# Design review: a nanobody against an Enterobacteriaceae cytochrome

This site on a cytochrome from Enterobacteriaceae mixes exposed hydrophobic side chains with glutamates, arginines and loop backbone. A binder has to cover the nonpolar parts while finding partners for the charged and polar groups it takes out of water. The binder here is a 115-residue nanobody. All structures and changes in binding are computed, and none has been measured at the bench.

Target sequence: MTNETKPLTDFDQMMKDLSAENKPVEFGKYTFYVRPMTVAEYNIHTENDDKLSRDEETIFRCTMNKDGSQMFTNIEQVKLLNVQLRRVLIGNIAHLTLYIDPAVFEKK

Starting nanobody: QVQLQESGGGLVQAGGSLRLSCAVSGITVSELIVYWYRQAPGKQRELVAIITTKGIIDYADSAKGRFTISRDNTKNTVYLQMDNLKPEDTAVYYCNAQDTYHAYWGQGTQVTVSS

Predicted complex (target, then binder):
Amino acid sequence: MTNETKPLTDFDQMMKDLSAENKPVEFGKYTFYVRPMTVAEYNIHTENDDKLSRDEETIFRCTMNKDGSQMFTNIEQVKLLNVQLRRVLIGNIAHLTLYIDPAVFEKK
Amino acid sequence: QVQLQESGGGLVQAGGSLRLSCAVSGITVSELIVYWYRQAPGKQRELVAIITTKGIIDYADSAKGRFTISRDNTKNTVYLQMDNLKPEDTAVYYCNAQDTYHAYWGQGTQVTVSS
Repeated sequence: MTNETKPLTDFDQMMKDLSAENKPVEFGKYTFYVRPMTVAEYNIHTENDDKLSRDEETIFRCTMNKDGSQMFTNIEQVKLLNVQLRRVLIGNIAHLTLYIDPAVFEKK
Repeated sequence: QVQLQESGGGLVQAGGSLRLSCAVSGITVSELIVYWYRQAPGKQRELVAIITTKGIIDYADSAKGRFTISRDNTKNTVYLQMDNLKPEDTAVYYCNAQDTYHAYWGQGTQVTVSS
């Protein structure tokens, strides 16, 4: 058997390809797609002390269509979502964001 | 009325450079969070770079070390300098901007990197 590591390129490319896809989020019969916040967006999020607007803005930025385009073009669309859907979306965005590369945090 | 106009795309050989511009009208560019996205055929549109209203910058891993986002407030324009271009950078590049209430998109500019 081989304990030799594969060339960094093959495995790293596969992991990069897999991590590049936006995460599907099921809500009833509908599927939404989310991405994690960037470090810059995370700073905006954590500096906003208004919990409601903070979450609405992050949902606005990080909820995508299947093709990767931004789902919402106006924040008022986010404000129309029911509470359960908002919680599901923000929870999944936050969860994905928790897996940020440690090197990103050192820029604080 | 806010409008974004991308320019600077084109055909370039691998290892080359291009500078994309996103000219903003209808609002002061420093009031916007500005993103560059790209979309290759058959792929999802992916984030490349961001500059916030306070000038905080971040890059996708694929862009780090090769691409530089910048903002020129006097020209009301955001740039994406792309160096050491690779065939996998071939995509339509989109400028996206957001104020507190609205998101705006440009029409996109094609970047093609030949090997």

Numbering is sequential along each chain and follows no antibody scheme. Each round mutates the template, meaning the best design so far.

## The CDR1 periphery

Round 1 makes T28S. The binder's Thr28 has no lasting contact with the target. Computed against the template, the mutation is about flat for binding and is not kept. Ser28 finds no partner either, so the lost methyl group probably has no role at the interface.

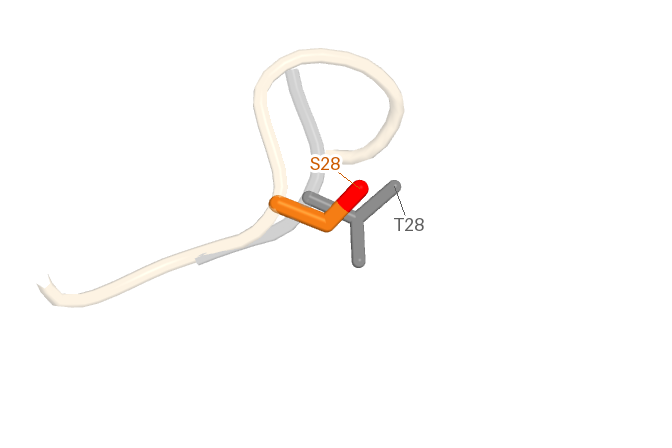
T28S, with the old side chain gray and the new one orange; target residues, blue in close-ups, are too distant to be drawn here. The close-ups each come from a single predicted structure, whose polar contacts are dashed; the text goes by what most predictions agree on, which may be fewer bonds.

## The helical face and the CDR3 backbone pairing

Round 2 combines T52K and Y101L. In CDR2, Thr52 rests against target Ala40 and Ile44. In CDR3, Tyr101 lies on target Ile75, and their backbones share a hydrogen bond. Per the model, the pair probably impairs recognition, and the template stays. The variant cannot be placed reliably. Lysine may suit a nonpolar patch poorly, or leucine may cover Ile75 less well, but the effects cannot be separated.

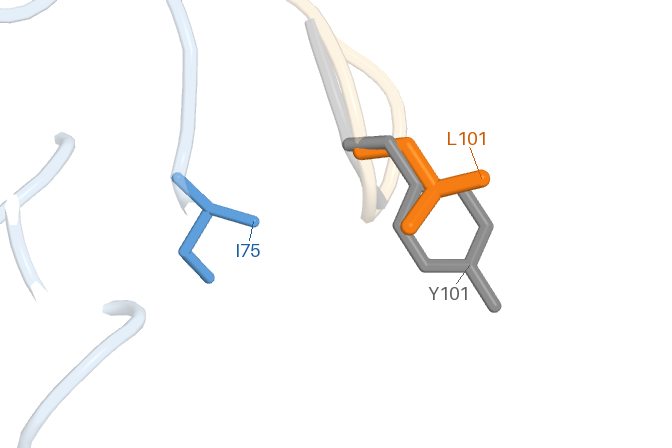
Y101L, overlaid on the template's pose beside target Ile75.

Round 3 pairs I33D in CDR1 with I50Y in CDR2. Ile33 touches target Ile44, while Ile50 sits against target Ala40 and Glu41. Predicted affinity stands below the template's, and both mutations are dropped. No dependable binding geometry emerges. A carboxylate beside a hydrophobic residue and a bulky ring in a confined space are both plausible costs.

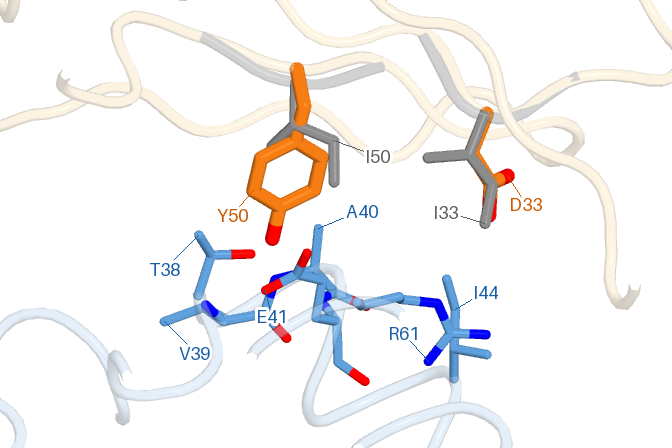
I50Y and I33D on the template's pose, with target Ala40, Glu41, Ile44 and Arg61.

Round 4 evaluates I50W alone, replacing the same contact with target Ala40 and Glu41. The result is modelled as a looser binder and is set aside. Its placement is uncertain, but crowding by a large aromatic ring would fit both this result and the one with tyrosine.

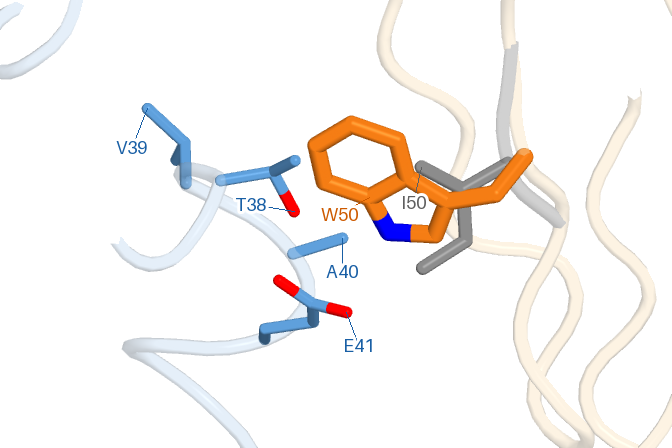
I50W on the template's pose, with target Thr38, Val39, Ala40 and Glu41.

Round 5 turns to H102L and A103L in CDR3. His102 hydrogen-bonds to target Asn74, while Ala103 touches target Phe60 and Thr73 and pairs with the Thr73 backbone. The mutations are predicted to hurt binding and are not retained. The model settles on no clear complex. Leucine cannot make the histidine's side-chain hydrogen bond, and in place of alanine it may push the paired backbones apart.

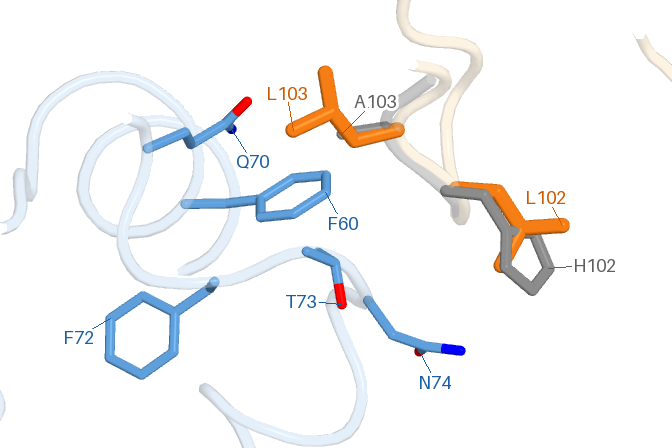
A103L and H102L on the template's pose, with target Phe60, Thr73 and Asn74.

Round 6 shortens CDR2 side chains with T52S and D58S. Thr52 contacts target Ala40 and Ile44; Asp58 lies against target Thr38 and Ala40 and hydrogen-bonds to the Val39 backbone. The computed effect on binding is negative, so the template stands. The new contacts cannot be read with confidence. Serine lacks threonine's methyl group and aspartate's reach and charge, and either loss could matter.

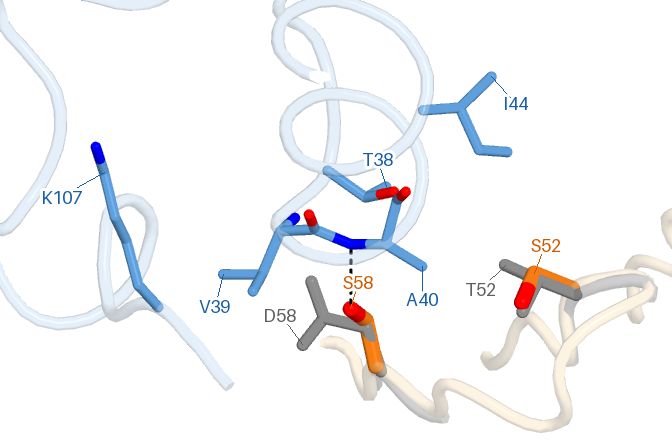
D58S and T52S, with target Thr38, Val39, Ala40 and Ile44.

## CDR3 and the helix bearing target Glu57, Phe60 and Arg61

Round 7 makes T100K in CDR3, where Thr100 only grazes target Glu57, Phe60 and Ile75. According to the model, this probably enhances recognition, and Lys100 enters the template. It forms a salt bridge with target Glu57. The likely advantage is a long, positive side chain that reaches a carboxylate threonine hardly engages.

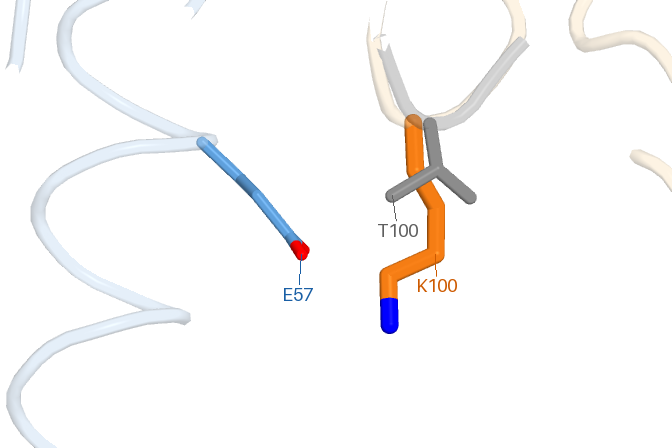
T100K, with target Glu57.

Round 8 makes Q98F, replacing a CDR3 glutamine that hydrogen-bonds to target Gln70. Predicted affinity rises above the template's, and Phe98 is carried forward. Its ring lies against target Phe60, Arg61 and Gln70. Binder Ile33 also gains contact with target Arg61, and framework Tyr37 with target Met64, while binder Gln44 loses its hydrogen bond to the target's Asn22 backbone. Phenylalanine can nestle against both another ring and an arginine side chain, and this broader packing probably outweighs the lost hydrogen bonds.

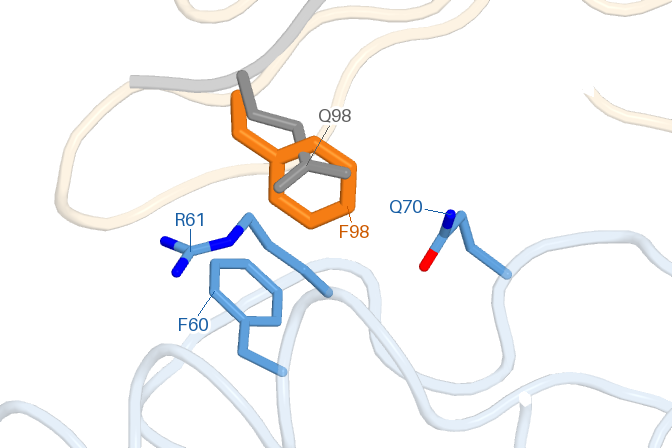
Q98F, with target Phe60, Arg61 and Gln70.

## CDR1 at target Glu41

Round 9 examines Y35R. The binder's Tyr35 both leans on target Glu41 and hydrogen-bonds to it. The variant is predicted to bind far more loosely and is discarded. It has no trustworthy position on the target. Although arginine can pair with glutamate, the target's own Arg35 and Arg61 are nearby, so repulsion may add to the loss of the tyrosine's fit.

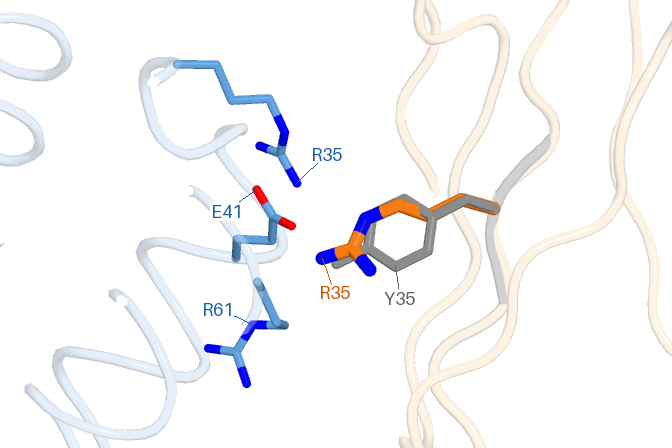
Binder Y35R on the template's pose, with target Arg35, Glu41 and Arg61.

## CDR3 across target Phe60 and Ile75

Round 10 brings F98I and Y101I. Binder Phe98 covers target Phe60, Arg61 and Gln70, and binder Tyr101 meets target Ile75 through packing and a backbone hydrogen bond. The pair is expected to hurt binding severely, and neither mutation is kept. The complex is too uncertain to interpret. Short, branched isoleucines may fail to cover what the rings cover, though each one's share is unknown.

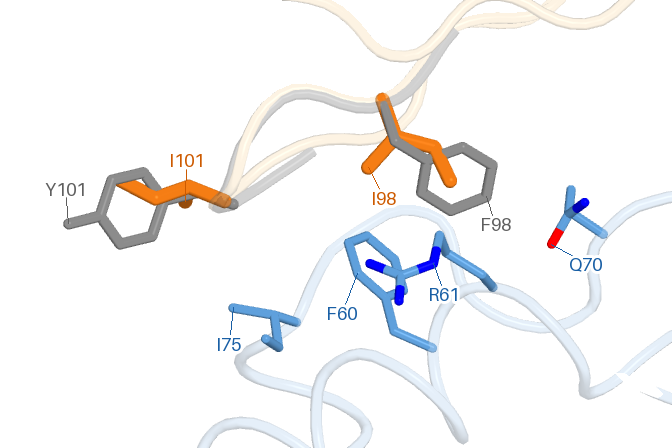
F98I and Y101I on the template's pose, with target Phe60, Arg61, Gln70 and Ile75.

Round 11 replaces the same rings, on the target's Phe60 patch and Ile75, through F98Q and Y101S. Computed against the template, this is strongly negative for binding, and both rings stay. Gln98 recovers its hydrogen bond to target Gln70 but lacks the ring's packing. Ser101 keeps only the backbone bond to target Ile75, and binder Tyr37 loses target Arg35 and Met64. Hydrogen bonds alone seem a poor substitute for buried surface here.

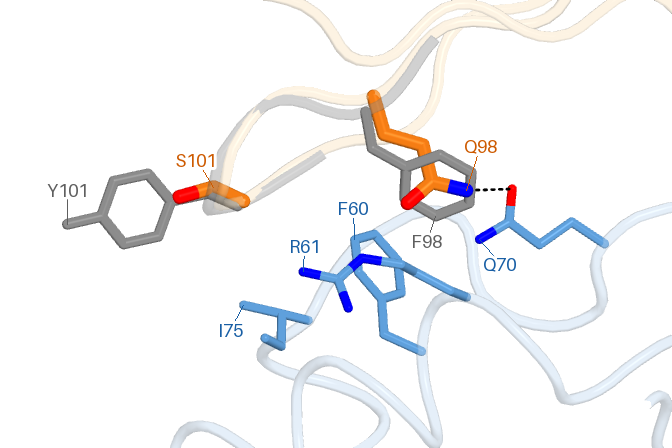
F98Q and Y101S, with target Phe60, Arg61, Gln70 and Ile75.

## The CDR2 and CDR3 sides together

Round 12 combines I50L and H102N. Binder Ile50 now touches target Thr38, Ala40 and Glu41, and binder His102 hydrogen-bonds to target Asn74. Per the model, recognition probably improves, and both mutations join the template. Leu50 touches only target Thr38, and Asn102 preserves the bond to Asn74. The backbone of binder Tyr101 gains its own bond to that asparagine, while binder Thr52 loses target Ala40. A better-seated CDR3 or relief of crowding in CDR2 could be responsible, but the contacts do not settle which.

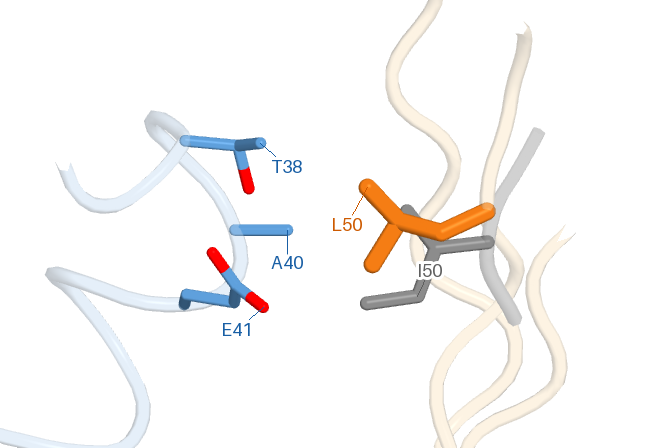
I50L, with target Thr38, Ala40 and Glu41.

Round 13 restores starting residues with F98Q and K100T. Phe98 lies on target Phe60, Arg61 and Gln70, whereas Lys100, in this template, merely brushes target Ile75. Predicted affinity falls far below that of the template, which is retained. Gln98 bonds to target Gln70, and Thr100 skims target Glu57, Phe60 and Ile75. Binder Ile33 loses target Arg61, and binder Tyr37 loses target Met64 and Gln70. Removing the ring is a plausible main cause, given round 8 and the already absent salt bridge, but this pair does not isolate it.

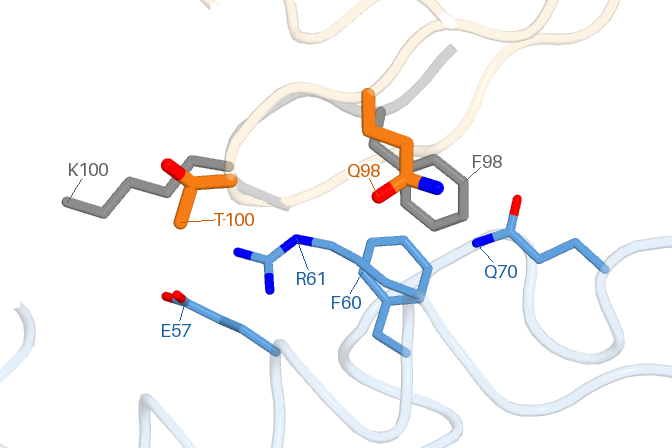
F98Q and K100T, with target Glu57, Phe60, Arg61 and Gln70.

Round 14 evaluates I56W in CDR2 with D99T in CDR3. Ile56 touches only target Ala40, and Asp99 has glancing contact with target Phe60. The result is modelled as a tighter binder and becomes the template. Trp56 spreads across target Ala40, Asn43, Ile44 and Glu47. Thr99 remains marginal, while its neighbour Lys100 comes to rest against target Glu57. The indole's coverage of successive helical turns is an attractive explanation, although removing a negative charge beside Lys100 may also help.

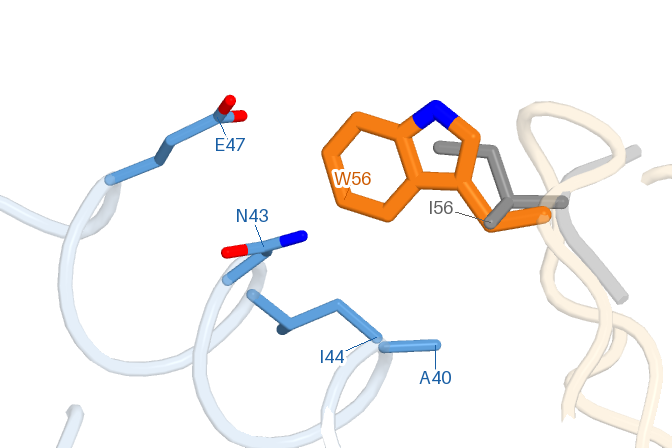
I56W, with target Ala40, Asn43, Ile44 and Glu47.

Round 15 takes up D58G and F98M. Binder Asp58 now lies against target Thr38 and Ala40, hydrogen-bonding to Thr38 and to the backbone of Val39 and Ala40. Binder Phe98 still covers target Phe60, Arg61 and Gln70. The pair is predicted to hurt binding badly and is dropped. Gly58 scarcely reaches target Ala40, whereas Met98 keeps the ring's partners. Binder Ile33 loses target Arg61, and binder Tyr37 loses its bonds to target Arg35 and Gln70. New contacts from binder Leu50 to target Glu41 and from binder Asn96 to target Gln70 apparently do not compensate. Aspartate suits the exposed backbone amides at the start of a helix, so its removal may be costly, but flexible methionine may also support its neighbours less well than a ring.

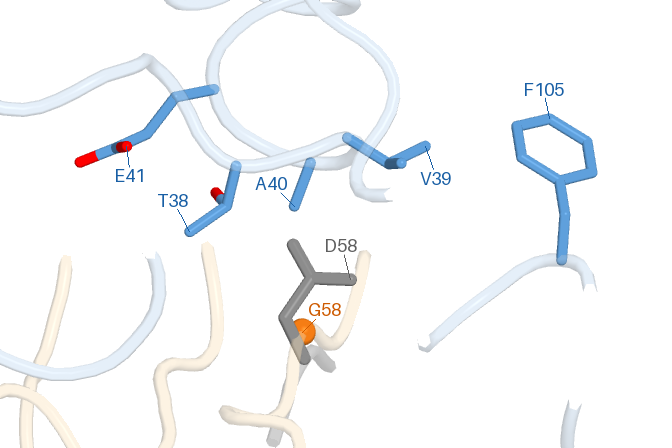
D58G, with target Thr38, Val39, Ala40, Glu41 and Phe105.

Round 16 makes K54H in CDR2 and K100Y in CDR3. Lys54 forms a salt bridge with target Glu47, and Lys100 lies against target Glu57. The computed effect on binding is strongly negative, and the template is unchanged. The model finds no convincing arrangement for the variant. Losing positive charge opposite both glutamates is a likely reason, though the tyrosine's bulk could contribute.

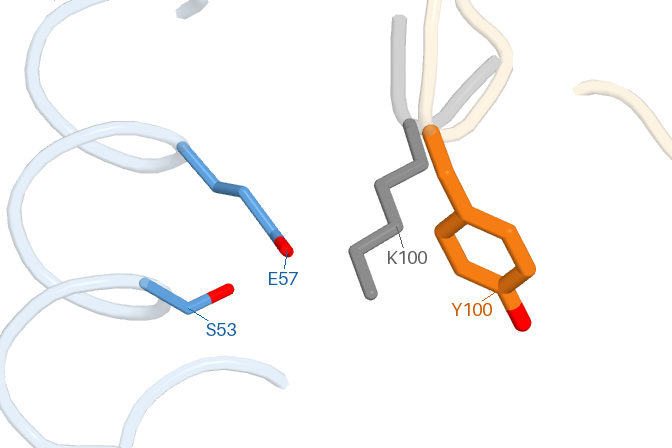
K100Y on the template's pose, with target Ser53 and Glu57.

## The whole interface

The best design is the template from round 14, carrying I50L, I56W, Q98F, D99T, T100K and H102N. It is predicted to bind far better than the starting nanobody, and its interface is modelled with confidence.

Final nanobody: QVQLQESGGGLVQAGGSLRLSCAVSGITVSELIVYWYRQAPGKQRELVALITTKGWIDYADSAKGRFTISRDNTKNTVYLQMDNLKPEDTAVYYCNAFTKYNAYWGQGTQVTVSS

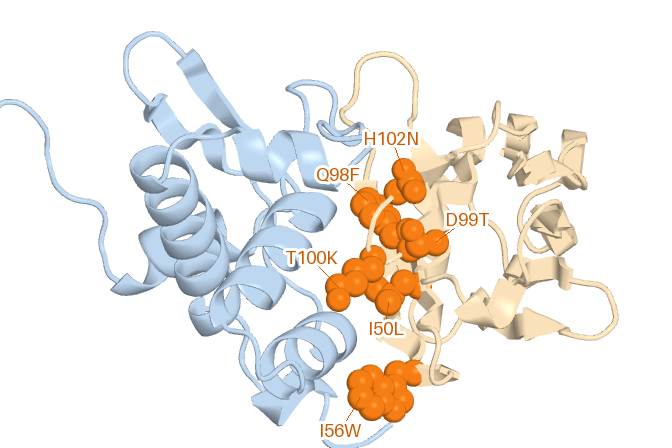
The final complex, with the target pale blue, the binder pale orange and side chains that differ from the start as orange spheres.

In CDR3, the predictions favor phenylalanine at 98, against target Phe60, Arg61 and Gln70, and lysine at 100, near target Glu57. Each is supported by a single mutation, although the lysine's salt bridge does not persist across templates. Paired mutations suggest keeping tyrosine at 101, a hydrogen-bonding side chain such as asparagine at 102, and a small one at 103, where the binder runs along target Thr73 to Ile75.

Along the target's Thr38 to Glu47 stretch, the favored binder has Tyr35 on target Glu41 and an aliphatic residue at 50. With less direct support, it also has Ile33 and Thr52 on target Ile44, a broad aromatic at 56, Lys54 opposite target Glu47, and Asp58 at the start of the helix. Framework Tyr37, Gln44, Arg45 and Trp105 contact the target's loops, but their preferences are untested.

The predictions argue against arginine at binder position 35 and large rings at 50. They also disfavor combinations that remove the CDR3 aromatics, shorten Asp58 or replace both lysines. Overall, they favor a binder that lays aromatic rings on the helical patches while preserving its backbone pairing and its positive charges opposite target Glu47 and Glu57.